# A minibinder against a lipoyl-binding domain

A methionine on a strand of the target marked this binding site, with a proline-containing loop on one side and acidic side chains on the other. The target was the lipoyl-binding domain of the dihydrolipoyllysine-residue acetyltransferase component of the pyruvate dehydrogenase complex from *Rhizobium meliloti*. Every structure and binding outcome described here was predicted by computation rather than measured.

Target sequence: PINITMPALSPTMEEGNLAKWLVKEGDKVKSGDVIAEIETDKATMEVEAVDEGTVAKIVVPAGTEGVKVNALIAVLA

Starting minibinder, 80 residues: QQEKLYEEYKYLYEKYGKEDRETRQAFFMYRRLYRKLEEIEKKGEKKEDEKEEIIFKMNIMREVLEYLLEKIIKRRLASQ

Folding the sequences together gives this model.
Amino acid sequence: PINITMPALSPTMEEGNLAKWLVKEGDKVKSGDVIAEIETDKATMEVEAVDEGTVAKIVVPAGTEGVKVNALIAVLA
Amino acid sequence: QQEKLYEEYKYLYEKYGKEDRETRQAFFMYRRLYRKLEEIEKKGEKKEDEKEEIIFKMNIMREVLEYLLEKIIKRRLASQ
């Protein structure tokens, strides 16, 4: 299994909001697919998968605020 | 301008960053933005607000990439 974590979207970012998931549990993803939108104080950024797999678990639901950088947000199998 | 910067960061990414998962994710996000900008310019579409937003986000991702790549390079120099 592959852990997907909240990326740092600036050198000083400590948290971001999980605005949207563009995939759901059971979906197959490929490297480069947009999987989430993360909202920061500067911008909303699209986050891509860097690995292939099936979404096994959405750990942090869409709409969650204050998600720490490097927190587990999803799992691929 | 944006093409020159993209090629510079692509070179650094390929040389230093490919094995670092965080750097790879940052570069993929940057590359996607660059490709969106390139597509708009290739089609000759005006879309100035959209282009400005893309470039703003590209600036953010270049700052992230600079930070991550600098860490990797410093680590390699320290291990020599």
């Amino acid at each position: 299994p592959i852990n997907i974590t909240m990326p740092a979207l600036s050198p000083t970012m400590e948290e971001g909001n999980l605005a949207k998931w563009l995939v759901k549990e059971g979906d197959k993803v490929k490297s480069g697919d947009v999987i989430a939108e993360i909202e920061t104080d500067k911008a909303t950024m699209e986050v891509e998968a860097v690995d292939e797999g099936t979404v096994a678990k959405i750990v942090v639901p869409a709409g969650t605020e204050g998600v720490k950088v490097n927190a587990l947000i999803a799992v691929l199998a | 301008q944006q093409e020159k910067l993209y090629e510079e960061y692509k070179y650094l990414y390929e040389k230093y960053g490919k094995e670092d998962r965080e750097t790879r994710q940052a570069f993929f996000m940057y590359r996607r933005l660059y490709r969106k900008l390139e597509e708009i310019e290739k089609k000759g579409e005006k879309k100035e607000d959209e282009k400005e937003e893309i470039i703003f986000k590209m600036n953010i991702m270049r700052e992230v990439l600079e930070y991550l790549l600098e860490k990797i390079i410093k680590r390699r120099l320290a291990s020599q």

The binder's helix 2 lay across the target from M45 to D51, while helix 3 reached target residues A43 to M45 and the loop from L9 to P11. Each trial made one mutation in the baseline, the best design up to that point, and only improvements were carried forward.

## Around the target's M45

In trial 1, K to Y at position 57 was a large setback for predicted binding. The lysine had rested against target A43 and M45 and hydrogen-bonded to the backbone of T44. The variant could not be placed reliably on the target, so a poor fit of the rigid ring was only an inference.

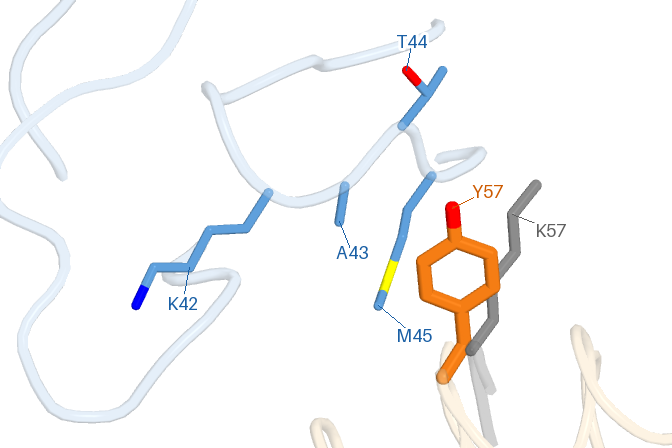
K to Y at binder position 57, with the old side chain in gray, the new one in orange and target K42, A43, T44 and M45 in blue. Dashes in these pictures mark polar contacts in a single prediction; the text counts only contacts that most of the models share.

In trial 2, M to W at position 29 severely compromised the computed affinity. The methionine had nestled among target L9, M45 and V47. No trustworthy arrangement of the complex emerged with tryptophan, whose ring may have been too large for this hydrophobic patch.

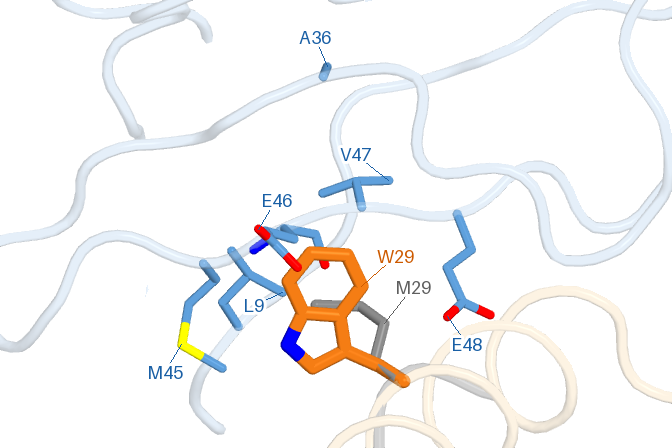
M to W at binder position 29, overlaid on the earlier design's pose, with target L9, M45 and V47.

Our calculations for trial 3 indicated that K to M at position 57 disfavored complex formation. Methionine still touched target A43 and M45 but lost the hydrogen bond to T44, and extra packing along binder helix 2 did not compensate. This suggested that lysine's amino group mattered as well as its hydrocarbon stem.

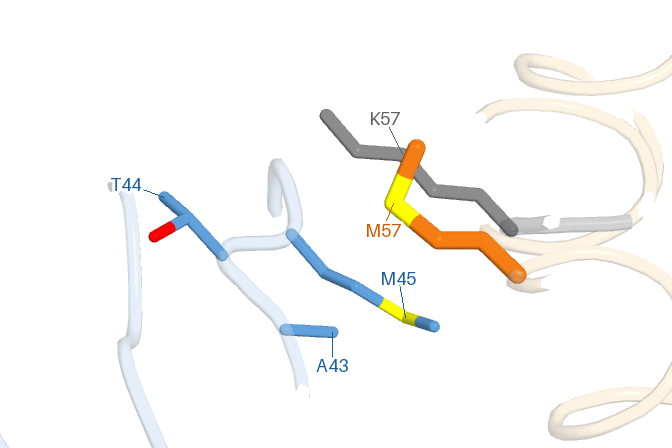
K to M at binder position 57, beside target A43, T44 and M45.

## Helix 2 along the target's E48 and V50

In trial 4, R to Y at position 21 was predicted to benefit binding. Tyrosine kept the arginine's contact with target V50 and exchanged a salt bridge to D51 for a hydrogen bond to the backbone of T5. Binder Q25 also moved its backbone hydrogen bond from target E48 to T5. This new anchoring plausibly outweighed the losses, which included some packing by binder M29, and Y21 joined the baseline.

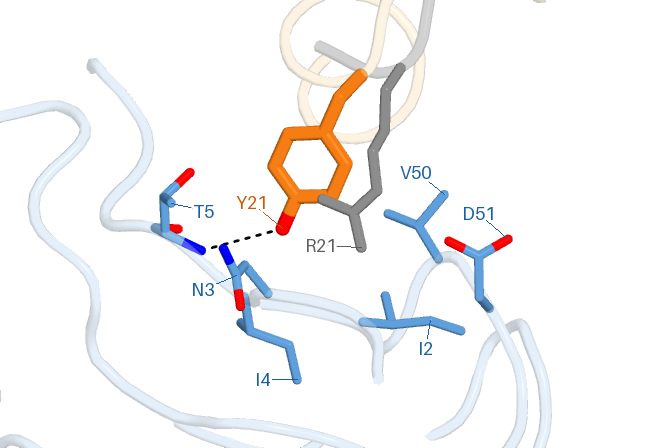
R to Y at binder position 21, with target T5, V50 and D51.

In trial 5, F to W at position 28 set back modelled binding. Phenylalanine had covered target G32, E48 and V50, whereas tryptophan reached S31 and left E48. The larger ring apparently sat less comfortably on this surface.

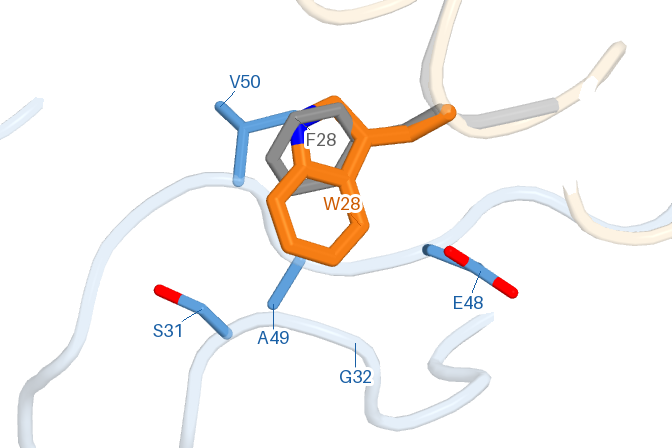
F to W at binder position 28, near target S31, G32, E48 and V50.

In trial 6, R to E at position 32 gave a lower expected affinity. Arginine had leaned on target V34 and formed salt bridges with E46 and E48. Glutamate gave these up and put a negative charge beside target E48, probably turning attraction into repulsion.

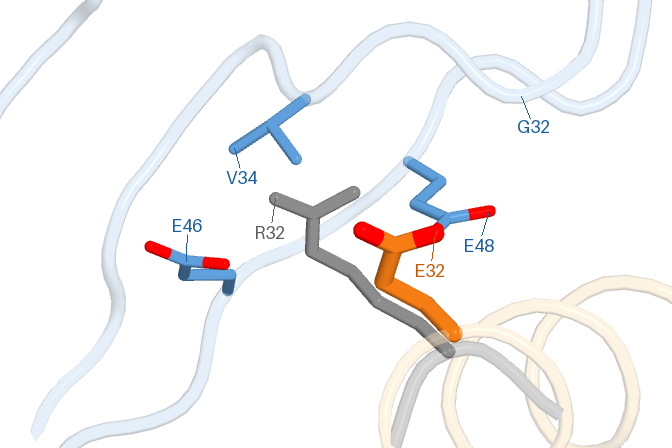
R to E at binder position 32, facing target V34, E46 and E48.

## Helix 3 and the target's A8 to P11 loop

The calculations in trial 7 showed M to K at position 61 disfavoring the complex. Lysine preserved the contact with target M45 and added a hydrogen bond to the backbone of A8, while binder I60 lost touch with target L9. The new bond may not have repaid the cost of drawing a charge out of water into hydrophobic surroundings.

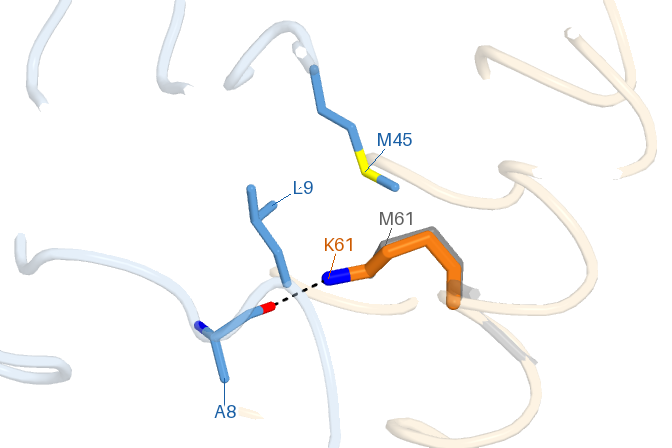
M to K at binder position 61, with target A8, L9 and M45.

In trial 8, M to Q at position 61 was predicted to be detrimental to binding. Glutamine met target M45 as methionine had, so the contacts offered no explanation. Together with the lysine result, it suggested a preference for a nonpolar side chain here.

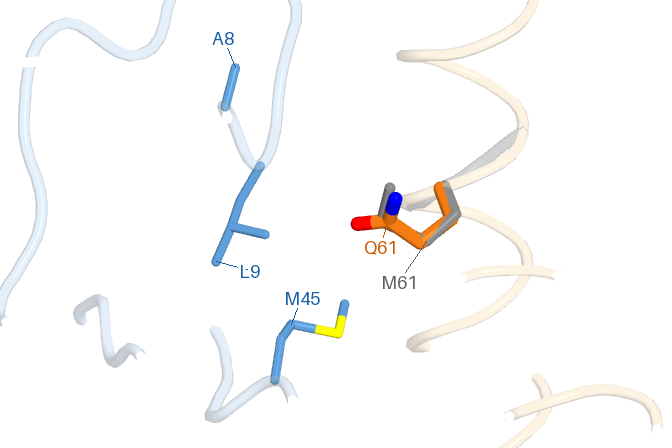
M to Q at binder position 61, with target A8, L9 and M45.

In trial 9, E to L at position 63 was a neutral change for computed binding. Either side chain lay against target P11, so charge seemed to matter little there. The baseline kept E63.

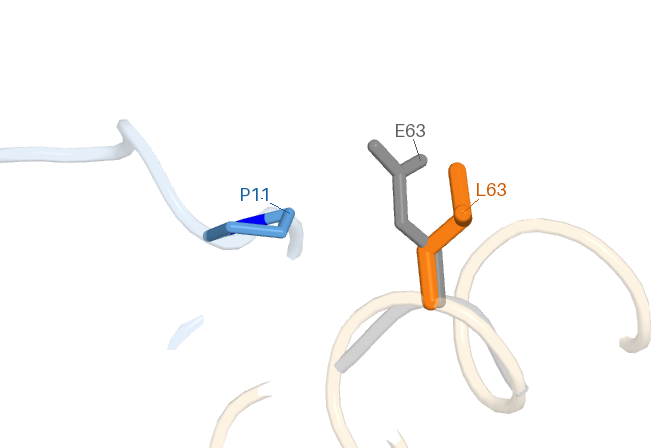
E to L at binder position 63, next to target P11.

## The rim and center of the interface

In trial 10, F to R at position 28 compromised the predicted affinity. Arginine stayed on target V50, hydrogen-bonded to S31 and paired with E48, but it left G32, and binder Y21 lost its hydrogen bond to target T5. Attractive local contacts may thus have come at the expense of an anchor elsewhere.

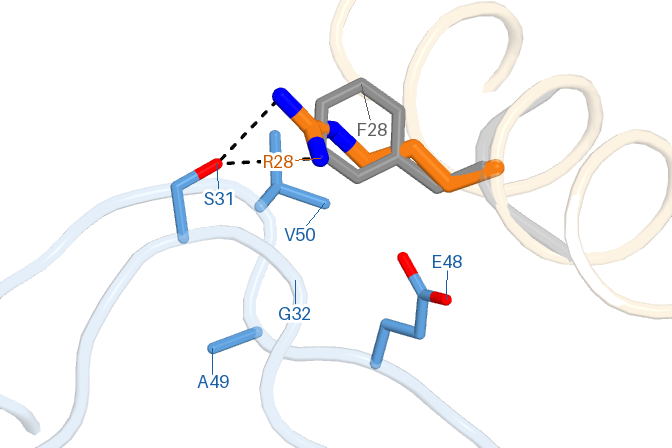
F to R at binder position 28, with target S31, G32, E48 and V50.

Our calculations for trial 11 found Y to P at position 67 roughly neutral toward complex formation. Tyrosine had touched target P11, while proline made no lasting contact, suggesting that this interaction was dispensable. Although proline often disrupts helices, no clear penalty appeared. Y67 stayed in the baseline.

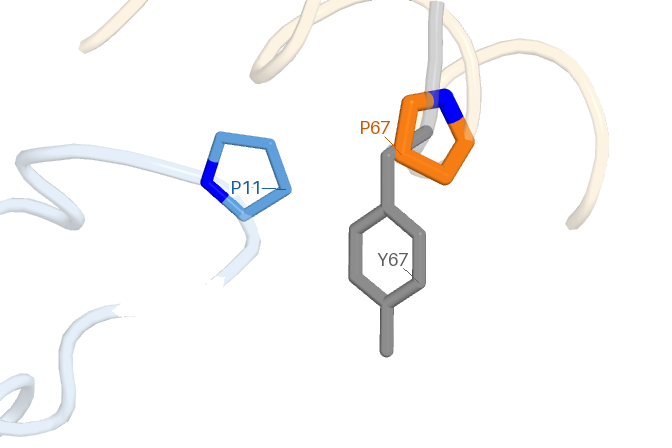
Y to P at binder position 67, with target P11.

In trial 12, M to Y at position 29 was predicted to be highly detrimental to binding. In this baseline, methionine lay against target P7 and M45. Tyrosine kept M45 and hydrogen-bonded to the backbone of target E46, but abandoned P7. As with tryptophan, a flat ring seemed ill suited to the space.

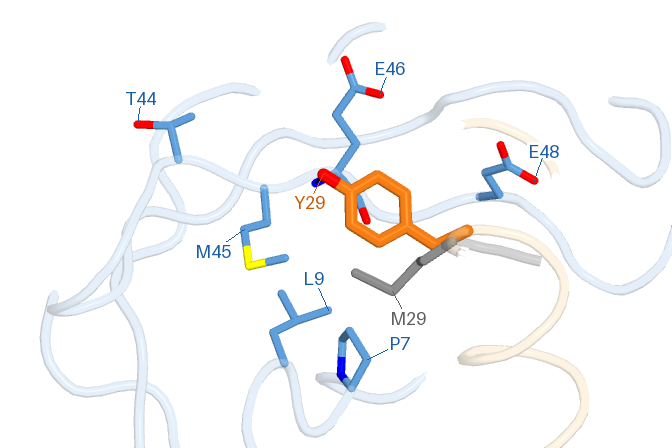
M to Y at binder position 29, among target P7, M45 and E46.

In trial 13, F to A at position 28 made little difference to modelled binding. Alanine retained only the contact with target E48, while binder R24 gained a possibly compensating hydrogen bond to the backbone of target V50. The position apparently tolerated shrinking better than a larger or longer side chain. F28 was retained.

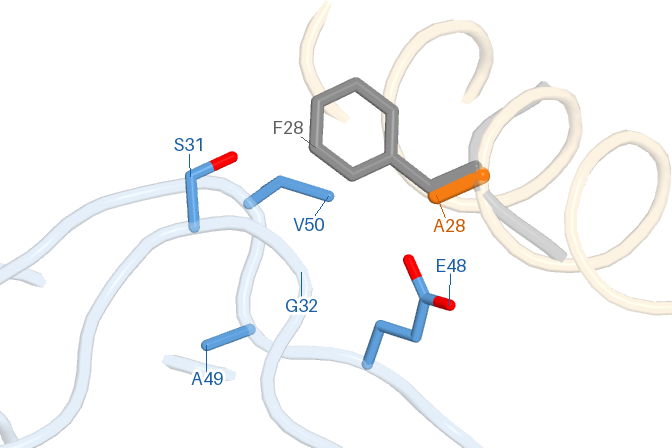
F to A at binder position 28, near target G32, E48 and V50.

In trial 14, I to L at position 60 improved the computed affinity. Isoleucine had touched target L9 and M45, and leucine kept only M45. Around it, binder M29 and M61 picked up target L9, and binder V64 shifted from target L9 to P11, which binder Y67 released. Moving the side-chain branch outward may have let these neighbors settle better, and leucine also favors helices more than isoleucine does. L60 joined Y21 in the baseline.

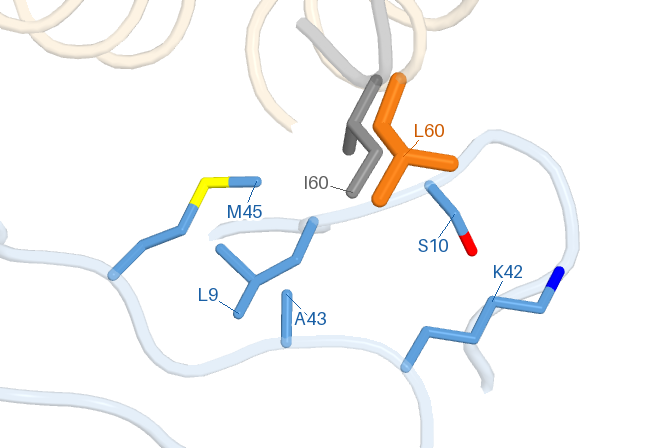
I to L at binder position 60, with target L9, K42 and M45.

## The target-facing side of helix 2

The calculations in trial 15 indicated that R to K at position 32 disfavored complex formation. Lysine maintained the salt bridge to target E48 but not the one to E46, and binder R31 lost its own pairing with target E48. Positive charge alone appeared insufficient, probably because arginine's broad guanidinium group could span the neighboring glutamates.

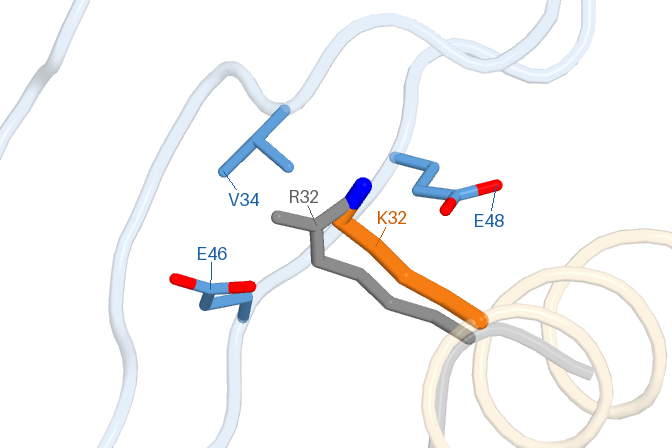
R to K at binder position 32, facing target V34, E46 and E48.

In trial 16, M to H at position 29 was predicted to harm binding greatly. Histidine stayed on target M45 but traded P7 and L9 for hydrogen bonds to E48 and the backbone of E46. Binder Y21 also lost its bond to target T5. Once again, an aromatic side chain with a polar group seemed a poor substitute for aliphatic packing.

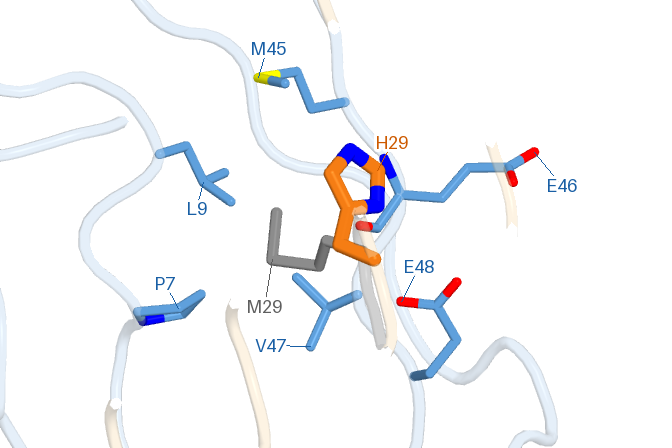
M to H at binder position 29, among target P7, L9, M45, E46 and E48.

In trial 17, Y to D at position 21 was a major setback for expected binding. Aspartate held on to neither target T5 nor V50, and binder F28 and V64 shed contacts too. It was probably too short to reach the surface as arginine and tyrosine had, and its charge may have been unwelcome near target D51.

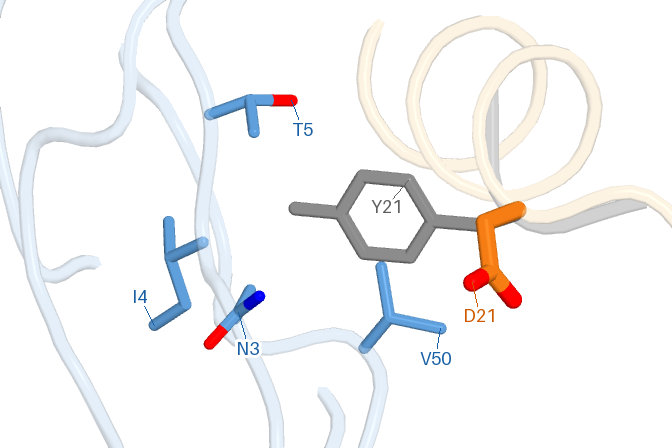
Y to D at binder position 21, with target N3, I4, T5 and V50.

In trial 18, M to I at position 29 gave an improved predicted affinity. Isoleucine kept target P7 and M45 and contacted V47 in place of L9. Elsewhere, binder V64 gained target A8, while binder Q25 left target V50. A compact, branched hydrocarbon apparently fitted where the rings had not, and I29 was carried forward.

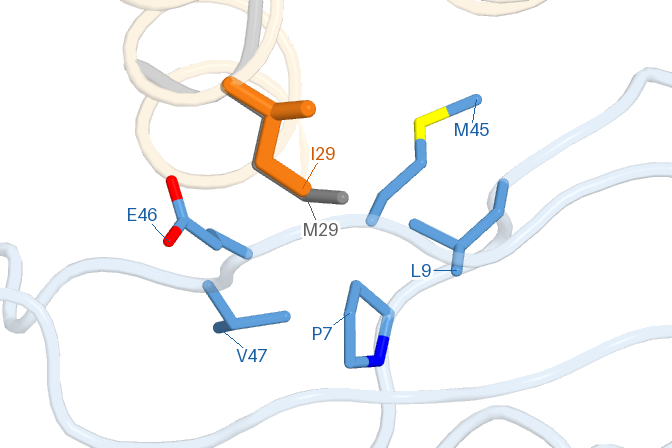
M to I at binder position 29, among target P7, L9, M45 and V47.

## The interface as a whole

The best design combined R to Y at position 21, M to I at position 29 and I to L at position 60. Its predicted binding was far better than that of the starting design, and its interface was modelled with confidence.

Final sequence: QQEKLYEEYKYLYEKYGKEDYETRQAFFIYRRLYRKLEEIEKKGEKKEDEKEEIIFKMNLMREVLEYLLEKIIKRRLASQ

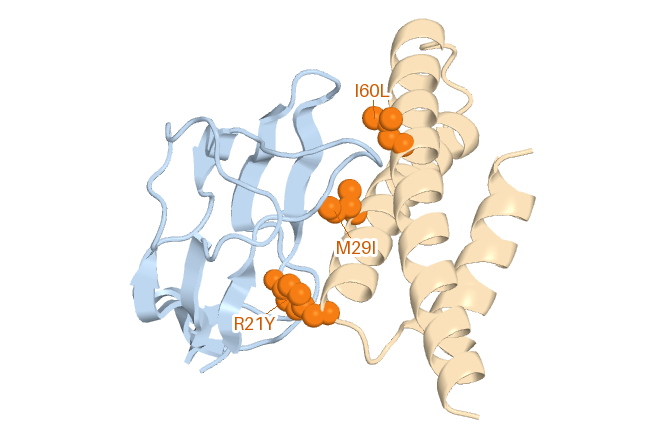
The final complex, with the target in pale blue, the binder in pale orange and the side chains that differ from the start as orange spheres.

The predictions favored a nonpolar center around target M45, built from isoleucine at binder position 29, leucine at 60 and methionine at 61. Around it they favored specific polar anchors: tyrosine at 21 reaching the backbone of target T5, lysine at 57 reaching the backbone of target T44, and arginine at 32 bridging target E46 and E48. Binder positions 63 and 67 tolerated the substitutions tried, and position 28 accepted phenylalanine or alanine.

The predictions argued most strongly against aromatic rings at binder position 29, tyrosine at 57 and aspartate at 21. They also disfavored polar side chains at 61, methionine at 57, glutamate or lysine at 32, and tryptophan or arginine at 28. A new hydrogen bond or salt bridge was no guarantee of better predicted binding, particularly when it brought a polar group into the center or coincided with the loss of one of these anchors.